Designing a minibinder against an anti-sigma factor antagonist

How does a small protein cover an oily patch that has charges around its edge? That was the problem posed by our target, an anti-sigma factor antagonist from Armatimonadota. Its site mixed methionines, valines and other nonpolar side chains with arginines and acids, which are costly to take out of water.

The target sequence: MTSAGGAGVEFTVERINSVVLVVIKGDRLDANNSNIFKRAMEPVLAGSAQAVIDLGAVRFMDSSGLGALLSCLRRMNAAGGALRLAALQRPVRAVMEMVRMHRVFDIYDTRDAALSDAEKAGAA

The starting binder, a helical protein of 67 residues: NSDDDEEDFFRFFDLAAELLQAYLEDGRISPAELKRKLKKALKDLPGASKYVSDKDIDEFVEYFANN

Structure prediction before any mutation:
């Protein structure tokens, strides 16, 4: 079975040069799936200095989802890398900006913009 | 301490996310009502004020009202 089944949120992983691209396919990142997502990301983010998470399918995110993204960010920063978020839908982006999370995360309108910057940073 | 404040922040985030979703999907409350409800949520969760201000709420609601 695929790695994204069961109680977790579905996502795909692609490695593009030195960047890992994670595309969330589920429409929610919330208390029902965020702990599983967070744990699934541990091996996915390991070994890459640059990560992009595309949230284009996510219609709703609560504090559990935010916590999972913060955990990913802390993990990437601790490894000397960087995490970029892309394609946030309007409601998700709006709440994050109201609580100043755009000062914490590097947020991009599109995955292509995030990948472009991540590939530049990864090209050492 | 920061543990109580952080808990209030996450609860505020949850309330804001649900309220905004209902506002956008329902469209039955005005920008003024959205602002009032968000500010009441902040008052009910005082530890969140270290992370979110009334001004942040004002700017957020004005952005939606103008876009």

Nothing was measured in a lab: every structure and every effect came from computational prediction. A script made each candidate by mutating the best binder so far, which I'll call the reference, and only improvements were carried forward.

1. We began with L24->W + N67->E. On the binder's first helix, L24 rested against target P91, while the loop residue N67 only grazed target R90. Computed binding went down. W24 reached both R90 and P91, and E67 formed a salt bridge with R90, so the contacts did not explain the loss.

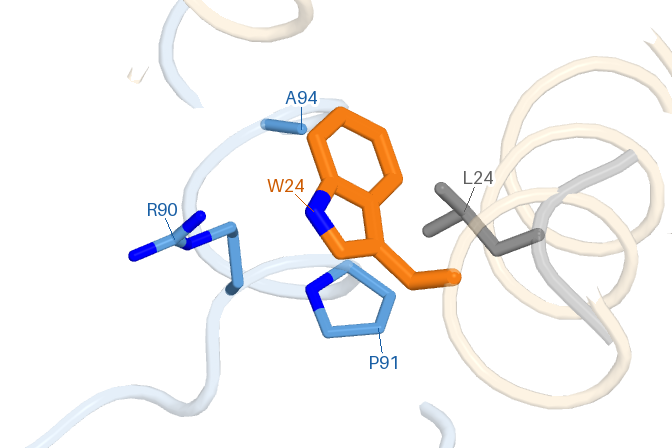
L24->W beside target R90, P91 and A94, with the old side chain gray, the new one orange and the target's residues blue. Each close-up shows one of several predicted models, with close polar atoms joined by dashes; the text counts only contacts that most of the models share.

2. Next came F13->V. From the first helix, F13 reached among target M61, D62, S63, L66, V95, M96 and V99. This mutation was predicted to weaken binding greatly. Valine kept only S63 and V99, and binder F9 and F12 lost their respective contacts with target L66 and V99. It was probably too small to fill the ring's space.

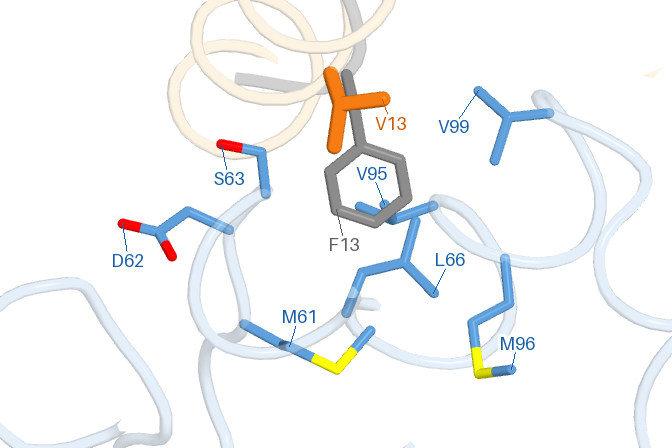
F13->V among target M61, S63, L66, V95, M96 and V99.

3. F12->R changed the neighbouring ring, which lay against target M98 and V99. Computed binding went down steeply, and the binder could no longer be placed reliably. A likely cause was the exchange of a nonpolar ring for a charge beside oily side chains.

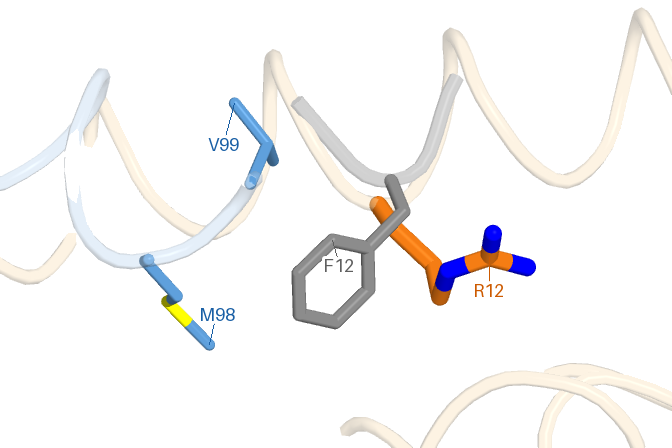
F12->R beside target M98 and V99.

4. Y51->F removed a hydroxyl from the binder's third helix, where the tyrosine just brushed target V99 and R100. Computed binding held about steady. Phenylalanine was equally peripheral, suggesting that the hydroxyl had contributed little.

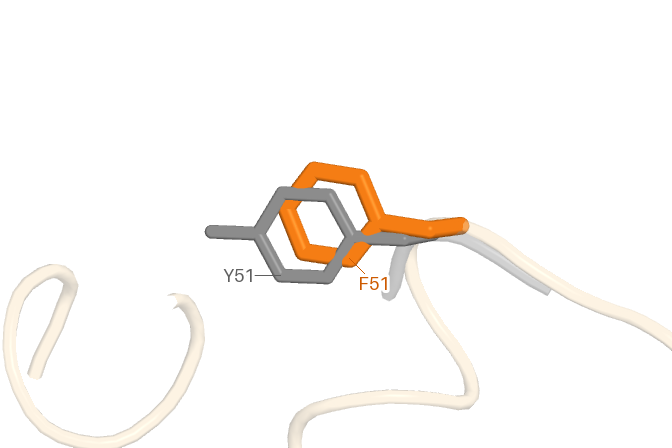
Y51->F, with no target residue close enough to draw.

5. F13->M + Q21->F replaced the ring lodged between target L66, V95 and their neighbours, along with a first-helix glutamine lying on target F60. The pair was predicted to weaken binding severely, and no dependable bound arrangement emerged. Given candidate 2, losing F13 was a plausible cause, though neither mutation was tested alone.

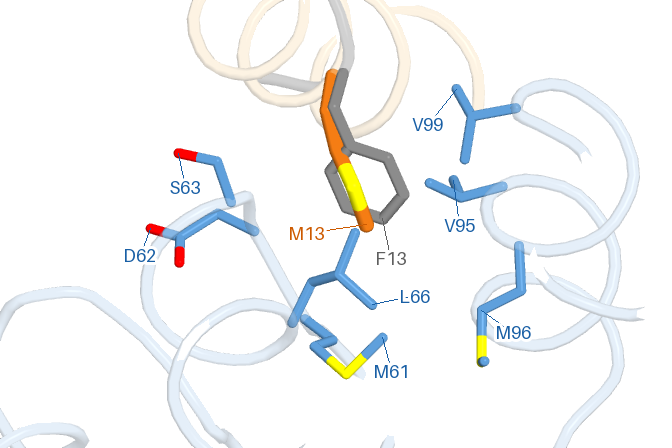
F13->M among target M61, S63, L66, V95, M96 and V99.

6. F12->Q + A16->P altered the ring on target M98 and V99 and an alanine that skimmed target V95 and M98. Computed binding went far down, leaving the complex uncertain. Glutamine may have been too polar, and proline, which lacks a backbone hydrogen-bond donor, may have disrupted the first helix.

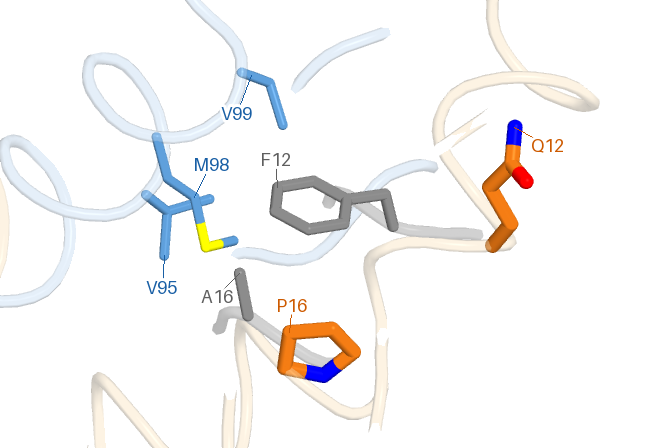
F12->Q + A16->P near target V95, M98 and V99.

7. S49->Q lengthened a third-helix side chain that had no lasting contact with the target. Predicted binding was essentially unchanged. Glutamine found no steady partner either, which was presumably why.

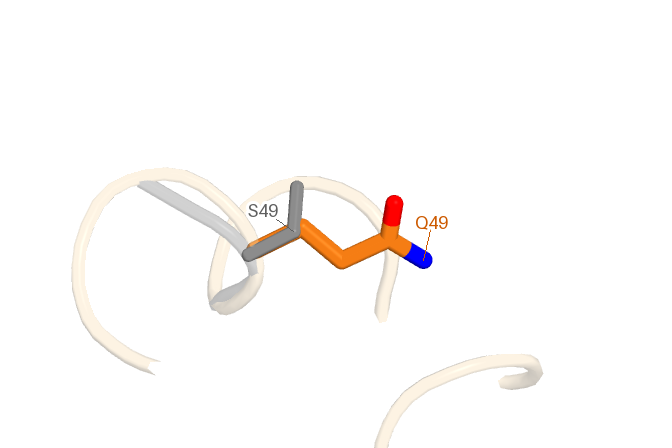
S49->Q, with no target residue within drawing range.

8. In F12->N + Y51->Q, amides replaced the ring covering target M98 and V99 and the tyrosine at the fringe of target V99 and R100. Computed binding went down sharply, with no trustworthy placement of the binder. Every candidate with a polar or charged residue at binder position 12 had fared this way, which pointed to a need for nonpolar packing there, although Q51 could have contributed.

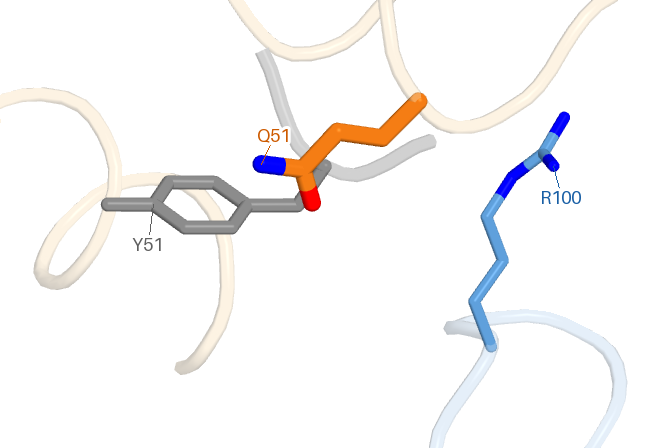
Y51->Q near target R100.

9. Then came F10->T + V52->L. On the first helix, F10 touched target S63, and from a binder loop, V52 touched target V99. Computed binding stayed about level. T10 still met S63, while L52 shifted to target M98; binder L20 also gained M98, and binder F60 reached target E97. Apparently, not every ring on the first helix was essential.

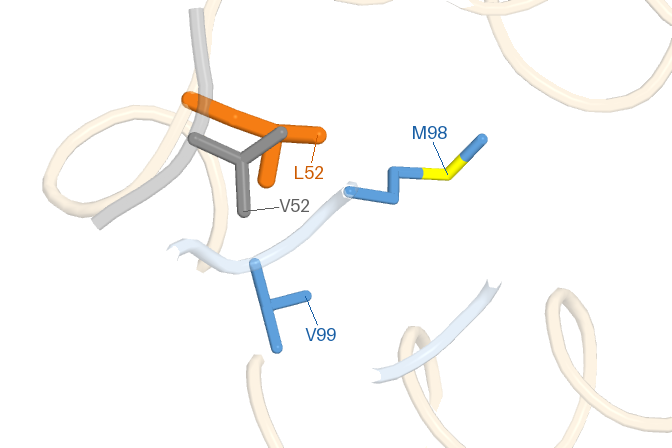
V52->L beside target M98 and V99.

10. F13->L + V52->F took the ring from among target M61, L66, M96 and their neighbours, and put a ring where valine had met target V99. The prediction was a large weakening of binding. L13 retained only target S63, V95 and V99, and F52 lay on target M98. Despite gains elsewhere, binder F9 and F12 lost the same contacts as in candidate 2. Oiliness alone seemed insufficient at position 13, though F52 may have shared the blame.

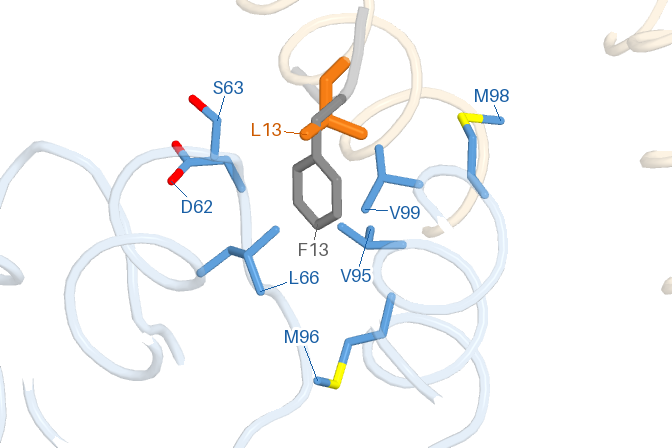
F13->L among target S63, L66, V95, M96, M98 and V99.

11. With Q21->K + F60->M, remember that both chains had an F60. Binder Q21 leaned on the target's, while the binder's own, on its fourth helix, covered target A94 and M98. Computed binding hardly moved. K21 stayed on target F60, M60 kept M98 but lost A94, and binder E25 gained target P91. Flexible side chains appeared adequate here, at least together.

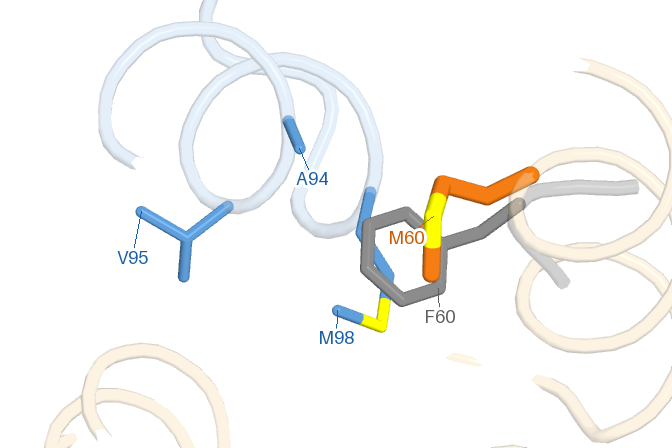
Binder F60->M beside target A94, V95 and M98.

12. F60->W enlarged that same binder ring over target A94 and M98. It was predicted to weaken binding. Yet tryptophan kept those contacts, added target E97 and hydrogen-bonded to the backbone of A94. The contacts gave no clear explanation; perhaps the larger ring crowded the interface.

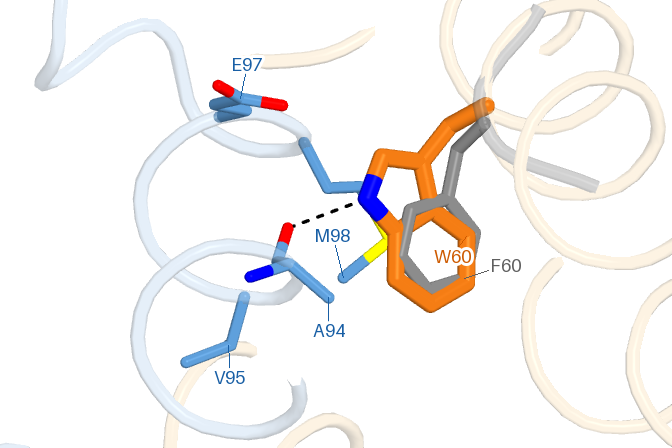
Binder F60->W beside target A94, V95, E97 and M98.

13. F64->Y added a hydroxyl to a fourth-helix ring lying against target R90 and A94. Computed binding went up, and this candidate became the reference. Tyrosine preserved the packing and hydrogen-bonded to target E97, while binder A17, L20 and E25 picked up target V95, M98 and P91, respectively. The likely benefit was giving a target acid a polar partner without sacrificing the ring.

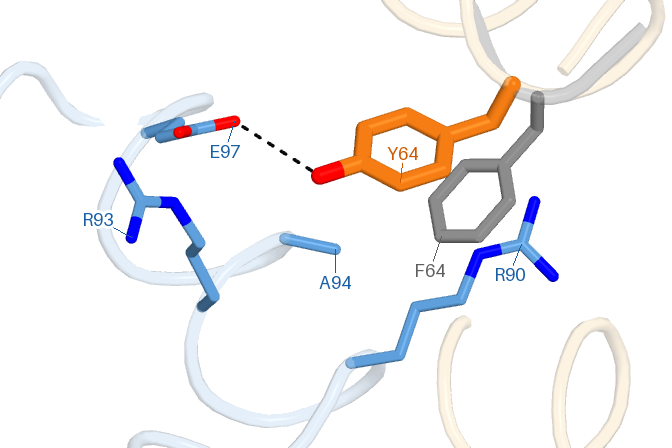
F64->Y beside target R90, R93, A94 and E97.

14. On that background, L20->V + F60->T shortened two binder side chains. L20, on the first helix, had touched target A94, V95 and M98, and binder F60 had shared A94 and M98. Together they were predicted to strengthen binding greatly, and both joined the reference. V20 settled on target P91 and V95, T60 kept A94 and M98, and binder I57 now reached M98, though binder A17 lost V95. Less bulk may have let the helices seat better, consistent with tryptophan's cost and methionine's tolerance at position 60. Neither mutation could be credited alone.

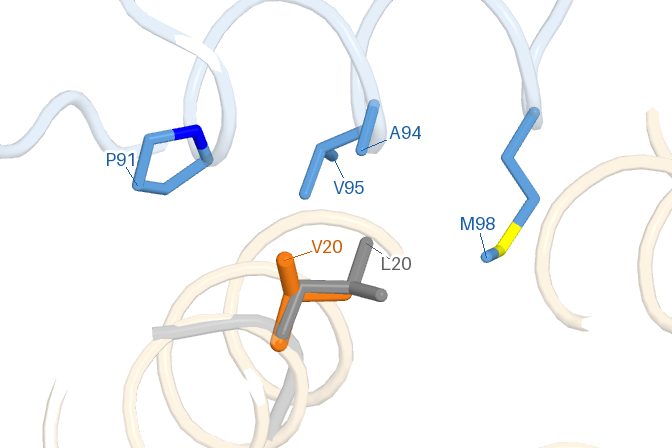
L20->V beside target P91, A94, V95 and M98.

15. A17->S put a hydroxyl on a first-helix alanine next to target F60. Computed binding remained much the same, so alanine stayed. Serine kept that contact and hydrogen-bonded to the backbone of target M61, perhaps only repaying the cost of leaving water.

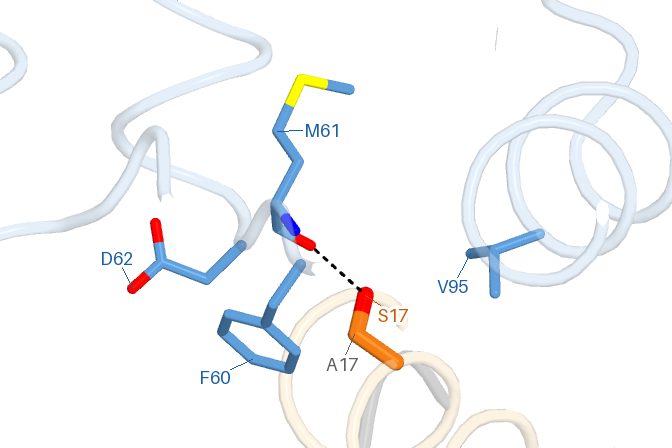
A17->S near target F60, M61, D62 and V95.

16. N1->S changed the binder's amino terminus, which made no persistent contact with the target. There was no appreciable change in computed binding. Serine likewise stayed unengaged, probably too remote to matter.

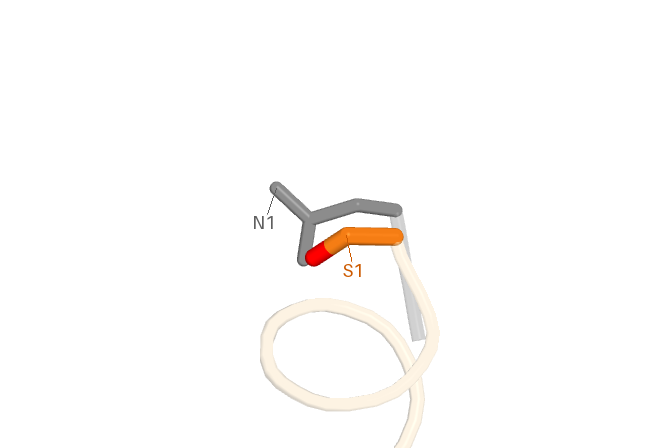
N1->S, with no target residue near enough to show.

The best design overall was candidate 14, carrying L20->V + F60->T + F64->Y. It was predicted to bind far better than the start, with a confidently modelled interface.

Its sequence: NSDDDEEDFFRFFDLAAELVQAYLEDGRISPAELKRKLKKALKDLPGASKYVSDKDIDETVEYYANN

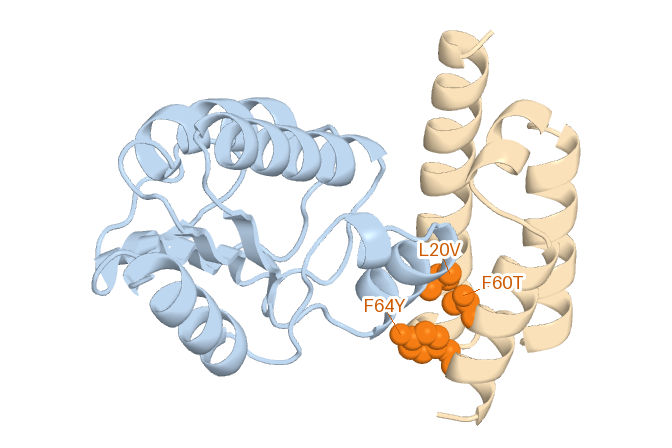
The whole final complex, with the target pale blue, the binder pale orange and the side chains that differ from the start as orange spheres.

So what did this target want? The predictions favored phenylalanine at binder position 13, reaching target M61, L66, V95, M96 and V99, and a nonpolar ring at position 12 over target M98 and V99. Beside them, they favored compact valine and threonine together at binder positions 20 and 60, and tyrosine at 64 to cover target R90 and A94 while hydrogen-bonding to E97. Around the edge, binder D14 hydrogen-bonded to target S63, and binder E25 and D56 paired with target R59 and R100, though none of these was tested by mutation.

The predictions argued against trading F13 for a nonaromatic side chain, making position 12 polar or charged, and enlarging binder position 60 to tryptophan. A proline at binder position 16, and tryptophan at 24 with glutamate at 67, were also suspect, though tested only in combinations. Added contacts alone did not guarantee better computed binding; what the predictions favored was keeping the aromatic anchors and fitting the side chains around them.